Shaping a nanobody against the bacterial UPF0235 protein E6J13_16115

Target sequence: MTAATTRLKVRVSPGSRRPGIAGRHGDAWKVRVAAPPEDGKANEAVLRLLAETLDVPRSSVTLVSGQTSRDKIVVLNGLEQAQTERLLASAGKEGER

Starting nanobody: QVQLQESGGGLVQPGGSLRLSCAASGRTSNTRHESWFRQAPGKEREFVATAMVRTGRTFYADSVQGRFTVSRDNAKNTVYLQMNSLKPEDTAVYYCAILRSLPSGELQFYWGQGTQVTVSS

Co-folded model of the target and the binder:
């Protein structure tokens, strides 16, 4: 049996007063974080927010592309793709309040 | 080592109800998600429901939202799927699965053997 892997496209809005999953834009998940964009702070905040939202360890969440871009690719080893996307969709409904 | 034992499947008429059980034994520490998947003949496995162990939050596929409920009995280390208002399209083998996190941060799924649910008039 092949280990499950989830790959997410993420579009980041740093410096937000309302951090959370903000729904989808195309094939990407919109993510708001309070952290500022400089010195990798927004990147770390995005990965922590995803880990908390999905209830997985931070170490299972890896930024693989977009270190300096608001358009990022994140990989979660061991998570099933469709399940993960359902969880994010539910979190996004709550985060739009 | 984790073992998952499903039960409660069977034949039921449309509109009926069934409750599936999934008893977990063995090494279940650091369980993060307790989930149900299903697979109909000739189709890919599809997500049904998840409970997040730490928060108790639950999530459902659109096709079952409002009809299915996942719950847990901590004392028995058992997860349930209550299925109401069953439809012929719910016919499938239902699998229980848990997601554990290892100390390395690696995630692993463990799968039950499946239980058949058949909804037929």
């Amino acid at each position: 049996m092949t280990a499950a892997t989830t790959r997410l496209k993420v579009r980041v809005s740093p410096g937000s007063r309302r951090p959370g999953i903000a729904g989808r834009h195309g094939d990407a998940w919109k993510v708001r974080v309070a952290a500022p964009p400089e010195d990798g702070k927004a990147n770390e905040a995005v990965l922590r927010l995803l880990a908390e939202t999905l209830d997985v360890p931070r170490s299972s969440v890896t930024l693989v592309s977009g270190q300096t871009s608001r358009d990022k690719i994140v990989v979660l080893n061991g998570l099933e793709q469709a399940q993960t996307e359902r969880l994010l969709a539910s979190a996004g409904k709550e985060g739009e309040r | 080592q984790v073992q998952l034992q499903e039960s409660g499947g069977g034949l039921v008429q449309p509109g009926g109800s069934l409750r599936l059980s999934c008893a977990a034994s063995g090494r279940t520490s650091n369980t993060r998600h307790e989930s149900w998947f299903r697979q109909a003949p000739g189709k890919e496995r599809e997500f049904v429901a998840t409970a997040m162990v730490r928060t108790g939050r639950t999530f459902y596929a659109d096709s079952v939202q409002g009809r299915f409920t996942v719950s847990r009995d901590n004392a028995k280390n058992t997860v349930y799927l209550q299925m109401n208002s069953l439809k012929p399209e719910d016919t499938a083998v239902y699998y229980c699965a848990i997601l554990r996190s290892l100390p390395s941060g690696e995630l692993q799924f463990y799968w039950g053997q499946g239980t058949q649910v058949t909804v037929s008039s």

The nanobody lies across the target's 52–60 stretch and its segment from N77 into the following helix. Its CDR1 and CDR2 meet target D55, Q83 and L87, its framework meets E80 and R86, and CDR3 covers P57, G78 and L79. Numbering is sequential along each chain, and all swaps are in the binder. Every structure and binding effect here comes from computer prediction, with nothing measured.

1. Q: What does G105P do in CDR3? A: The modelled interface is essentially unchanged, so the start remains the running best. Glycine only grazes target P57, S59 and S60, and proline makes no lasting contact, which suggests a peripheral position.

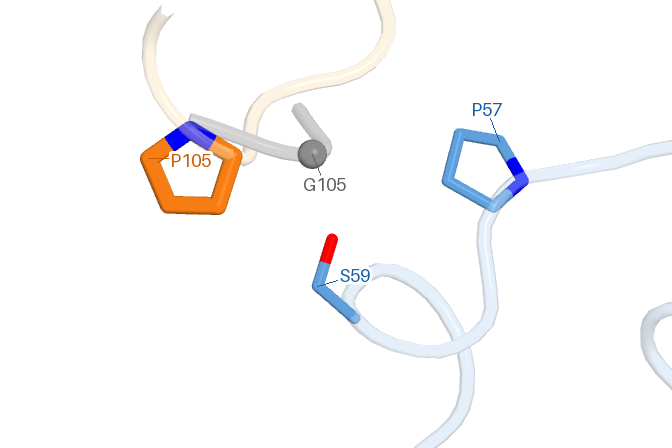
G105P near target P57 and S59, with the old side chain gray, the new one orange and target residues blue. The close-ups each come from a single predicted structure, whose polar contacts are dashed; the discussion ignores those that don't recur across predictions.

2. Q: How do R32A, H33G and S104A fare? A: They bring a large predicted loss, and no reliable placement emerges. Binder R32 had a salt bridge to target D55, H33 hydrogen-bonded to Q83 and the L54 backbone, and S104 merely brushed S59. Stripping the CDR1 side chains is a plausible cause.

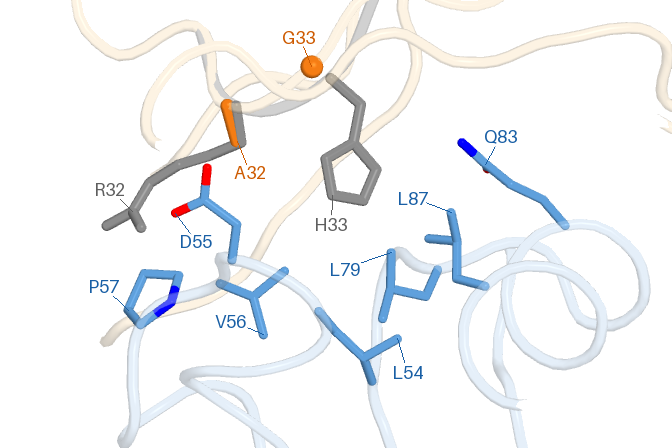
R32A and H33G, overlaid on the earlier pose, near target L54, D55 and Q83.

3. Q: What about R32H, L107E and F109Y? A: The calculation strongly disfavors them and leaves the pose uncertain. Histidine is a poor stand-in for arginine's charge, and glutamate puts a charge where leucine covered target V56, P57 and L79. The tyrosine cannot be judged separately.

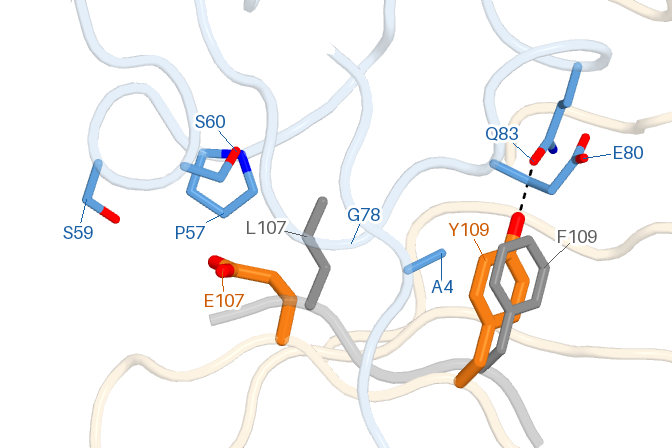
L107E and F109Y near target P57, G78 and E80.

4. Q: What follows from T50L and S101V? A: The modelled interface improves greatly, and this becomes the running best. In CDR2, position 50 trades a hydrogen bond to target Q83 for packing against Q83 and L87. In CDR3, valine keeps serine's contact with target P57, offering the ring a greasier partner. Either swap could be responsible.

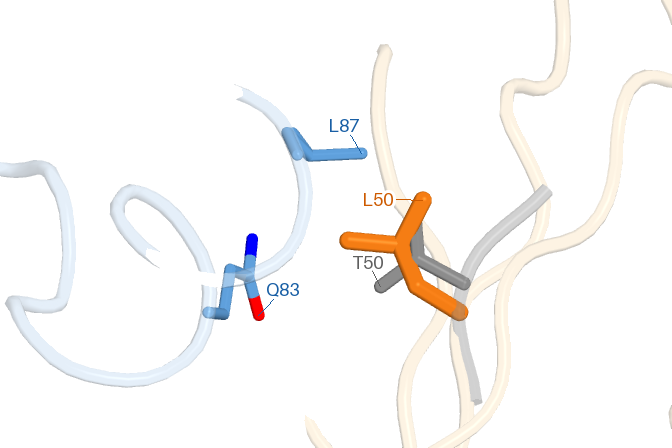
T50L beside target Q83 and L87.

5. Q: Where do S35D, L50Q and M52A lead? A: To a large predicted loss, without a dependable pose. Binder S35 hydrogen-bonded to target Q83, while L50 and M52 both lay against L87. Adding charge while removing hydrophobic cover probably suits this patch poorly.

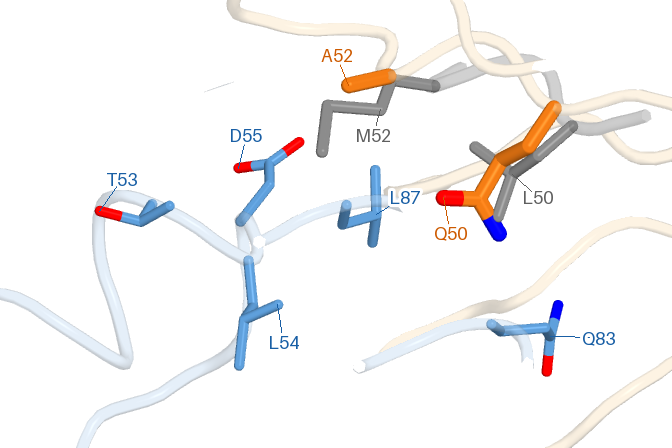
M52A and L50Q near target L54, Q83 and L87.

6. Q: What does F59V do in CDR2? A: It is predicted to improve binding and joins the running best. Phenylalanine rested against target L87 and S90, whereas valine meets R86 and L87. The smaller side chain may fit this helix face more comfortably.

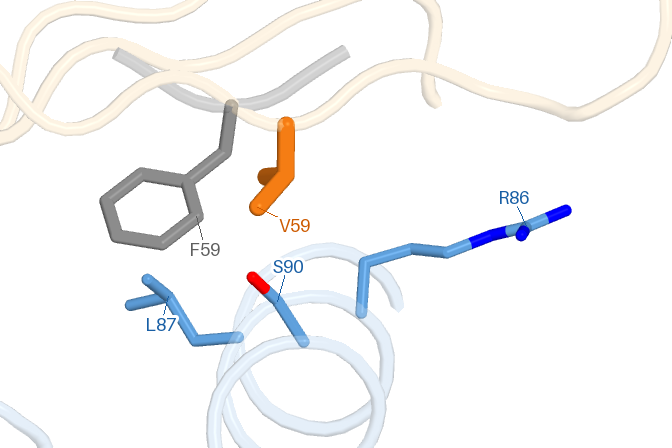
F59V beside target R86, L87 and S90.

7. Q: How about H33F, L50T and F109E? A: The calculation is indifferent, and the running best stands. F33 replaces histidine's hydrogen bonds with packing against target L54, L79, Q83 and L87, and T50 restores its bond to Q83. E109 gives up phenylalanine's contacts with target A4, E80 and Q83, only skimming the surface. Gains and losses may cancel.

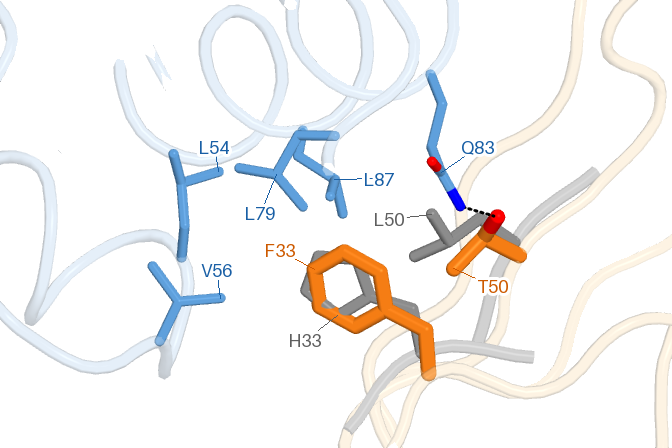
H33F and L50T near target L54, L79, Q83 and L87.

8. Q: What happens with L50Q, L99K and L107N? A: The modelled interface deteriorates sharply, and the placement becomes uncertain. Binder L50 touched target L87, and L99 and L107 both touched L79. Polar or charged replacements presumably make poor partners for those leucines.

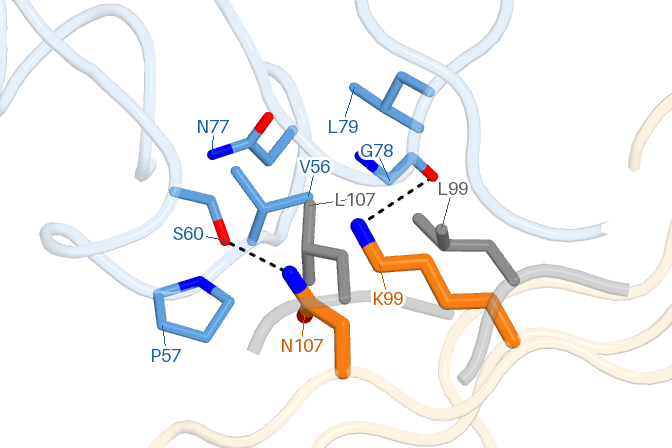
L107N and L99K near target V56, G78 and L79.

9. Q: And R54V with F109V? A: The modelled interaction gets much weaker. Binder V54 touches target D55 but cannot keep arginine's salt bridge, and V109 reaches G78 instead of A4, E80 and Q83. Binder S35 also loses its bond to Q83. A new salt bridge from framework R45 to target E80 apparently cannot compensate.

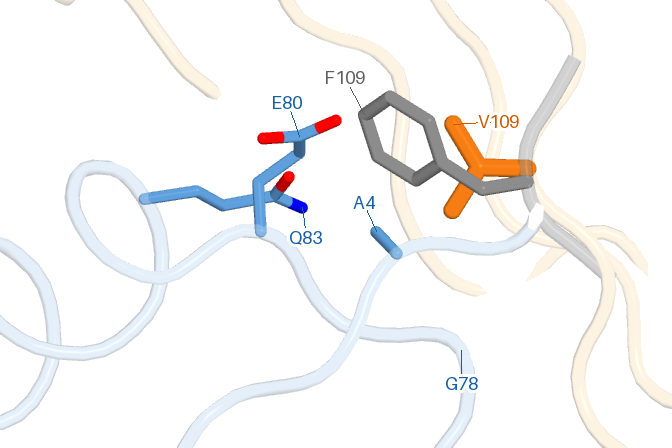
F109V near target A4, G78, E80 and Q83.

10. Q: What does H33Y do alone? A: Predicted binding stays level, so it is not kept. Tyrosine retains the bond to the target's L54 backbone and nestles against L54, L79 and L87. The bond to Q83 goes, as does binder L99's contact with L79, so the exchange seems even.

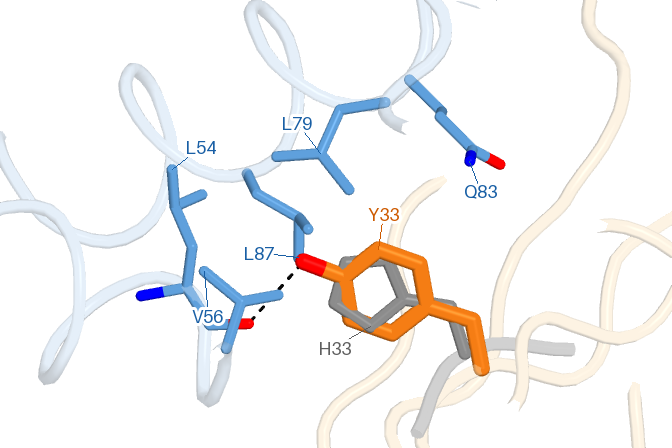
H33Y among target L54, L79, Q83 and L87.

11. Q: How do G105S, L107G and F109S fare? A: They are predicted to impair binding severely. The backbone of S105 gains a hydrogen bond to target S59. However, G107 abandons leucine's packing over target V56, G78 and L79, and S109 hardly reaches G78. One peripheral bond seems unable to replace so much hydrophobic bulk.

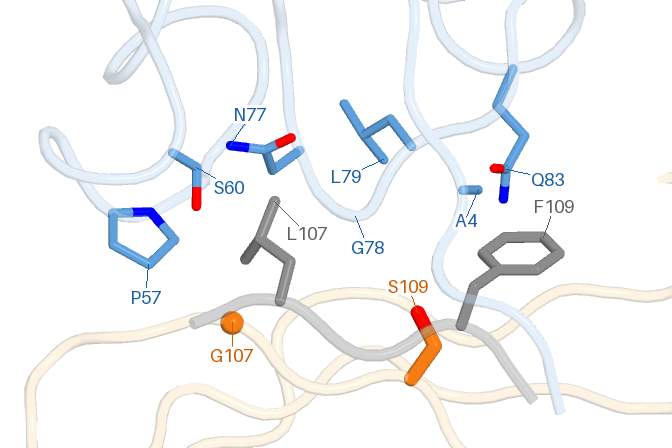
L107G and F109S near target A4, P57, G78 and L79.

12. Q: What comes of R32L, L50Y and V59L? A: A large predicted loss, with no trustworthy pose. Leucine at 32 cannot form the salt bridge to target D55, and the other swaps enlarge side chains already touching L87. Lost charge pairing, crowding or both could explain it.

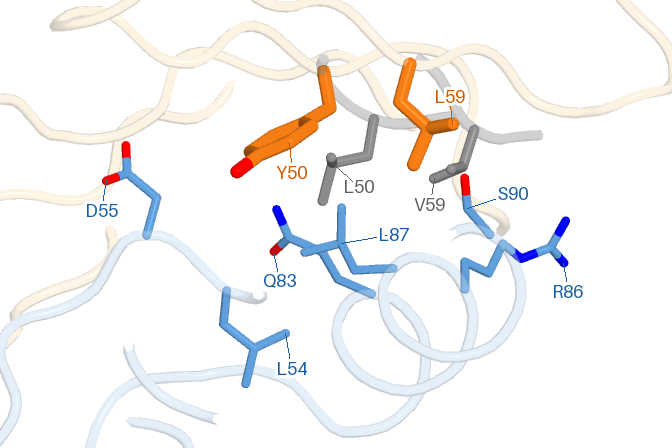
V59L and L50Y near target Q83, R86 and L87.

13. Q: What does R32Y do by itself? A: The calculation strongly disfavors it. Tyrosine leans on target V56 and P57, giving up both the salt bridge and the backbone hydrogen bond to D55. Binder H33 also loses its bond to Q83. With only one swap involved, this suggests that arginine's grip on D55 is an anchor.

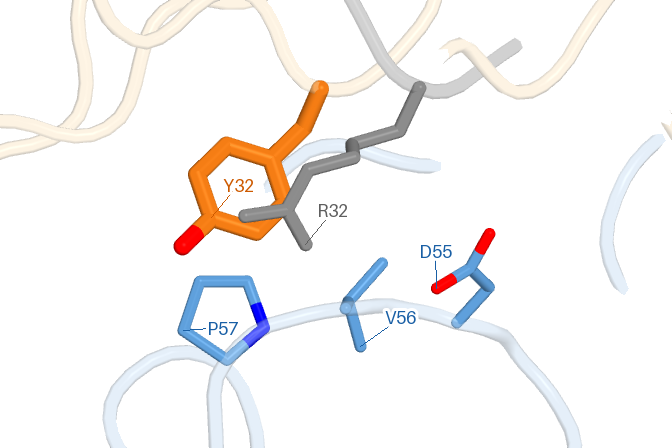
R32Y beside target D55, V56 and P57.

14. Q: What about M52L and L107F? A: The modelled interface deteriorates greatly. Binder L52 keeps target D55 and L87 but loses methionine's reach to L54. F107 shifts from target V56 and L79 toward P57 and N77, and binder S35 loses its bond to Q83. Both replacements are hydrophobic, so shape probably matters too.

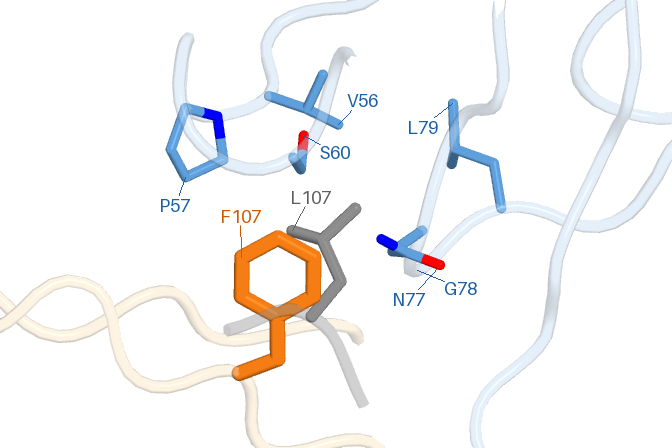
L107F near target V56, P57, N77 and L79.

15. Q: Where do R57N and G105F leave things? A: Predicted binding is about the same, and neither swap is kept. Binder N57 drops the salt bridge to target E94, while F105 settles against P57, which glycine only grazed. That outlying bridge may be dispensable, or the new packing may offset it.

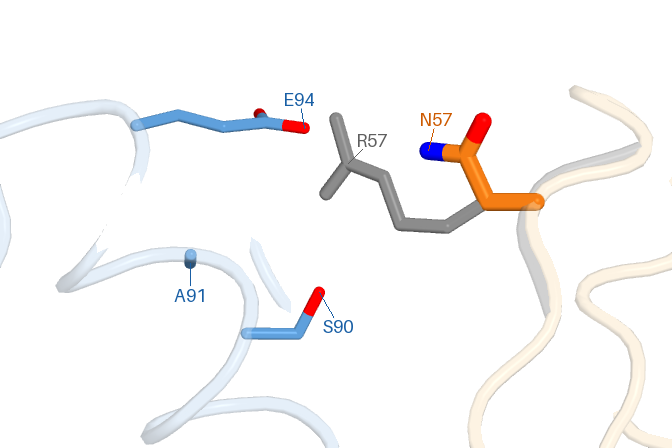
R57N near target S90, A91 and E94.

16. Q: What follows from H33Y, L50T and F109Y? A: The modelled interaction gets stronger, and all three enter the running best. Y33 trades histidine's bond to target Q83 for packing against L54, L79, Q83 and L87, while T50 bonds to Q83 again. Y109 keeps phenylalanine's contacts, adds L79, and hydrogen-bonds to Q83 and the E80 backbone. Since H33Y alone was neutral, those new bonds are an appealing explanation, though no design isolates them.

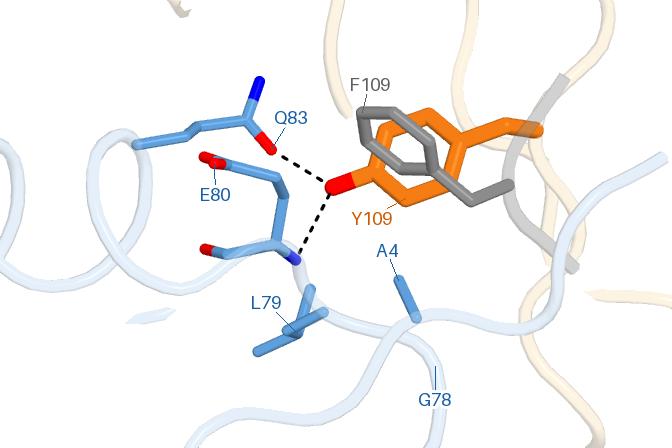
F109Y among target A4, L79, E80 and Q83.

17. Q: How do M52F and L99E fare? A: They bring a large predicted loss and no settled pose. Binder M52 lay against target L54 and L87, where a rigid ring may not fit. L99 now only brushed target G78 and L79, but glutamate there could bury a charge or repel nearby E80.

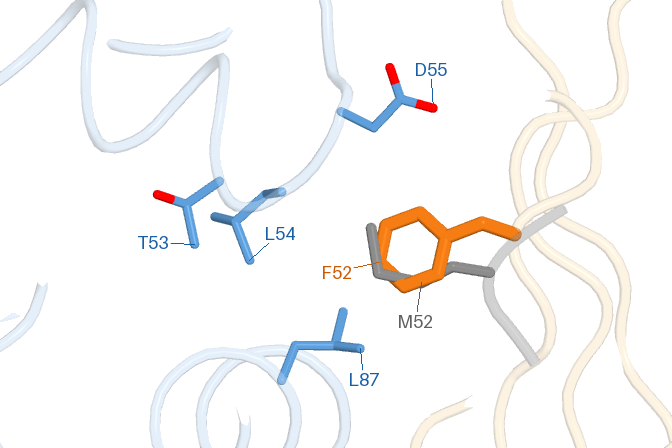
M52F near target T53, L54, D55 and L87.

18. Q: What happens with Y33T, S35N and Y109L? A: The modelled interaction gets far weaker. N35 preserves serine's bond to target Q83, but T33 scarcely reaches Q83 and L109 only brushes M1. The packing and hydrogen bonds of both tyrosines disappear, which probably accounts for the loss.

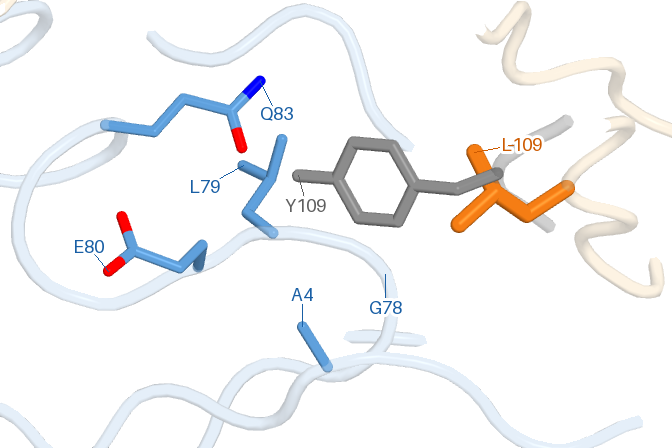
Y109L near target A4, L79, E80 and Q83.

Design 16 is the best overall, with a confidently modelled interface and a large predicted gain over the start. It carries H33Y, F59V, S101V and F109Y, with position 50 back at threonine.

Final sequence: QVQLQESGGGLVQPGGSLRLSCAASGRTSNTRYESWFRQAPGKEREFVATAMVRTGRTVYADSVQGRFTVSRDNAKNTVYLQMNSLKPEDTAVYYCAILRVLPSGELQYYWGQGTQVTVSS

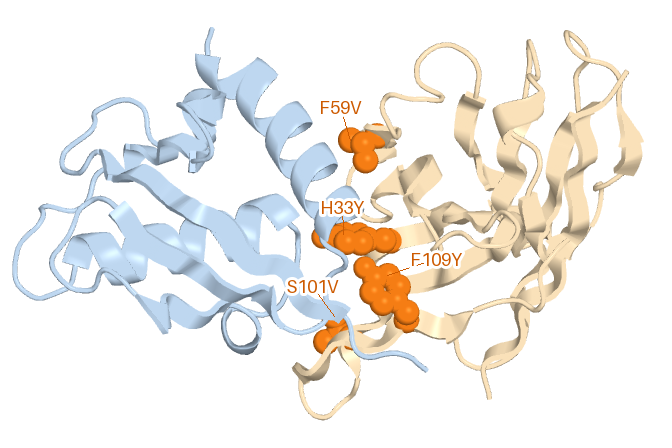
The final complex, with the target pale blue, the binder pale orange and side chains that differ from the start as orange spheres.

What does this target want? The predictions favor arginine at binder position 32, paired with target D55 and joined there by R54. Around target L54, L79, Q83 and L87, they favor tyrosines at binder positions 33 and 109, which combine packing with hydrogen bonds, alongside small S35 and T50 and flexible M52. Binder V59 suits the helix at R86 and L87, while V101 and L107 cover the patch around P57. Positions 57 and 105 appear more forgiving.

The predictions argue most directly against replacing binder R32. From combined swaps, they also caution against charged or polar residues at 99 and 107, reshaping 52 or 107, and shrinking both tyrosines.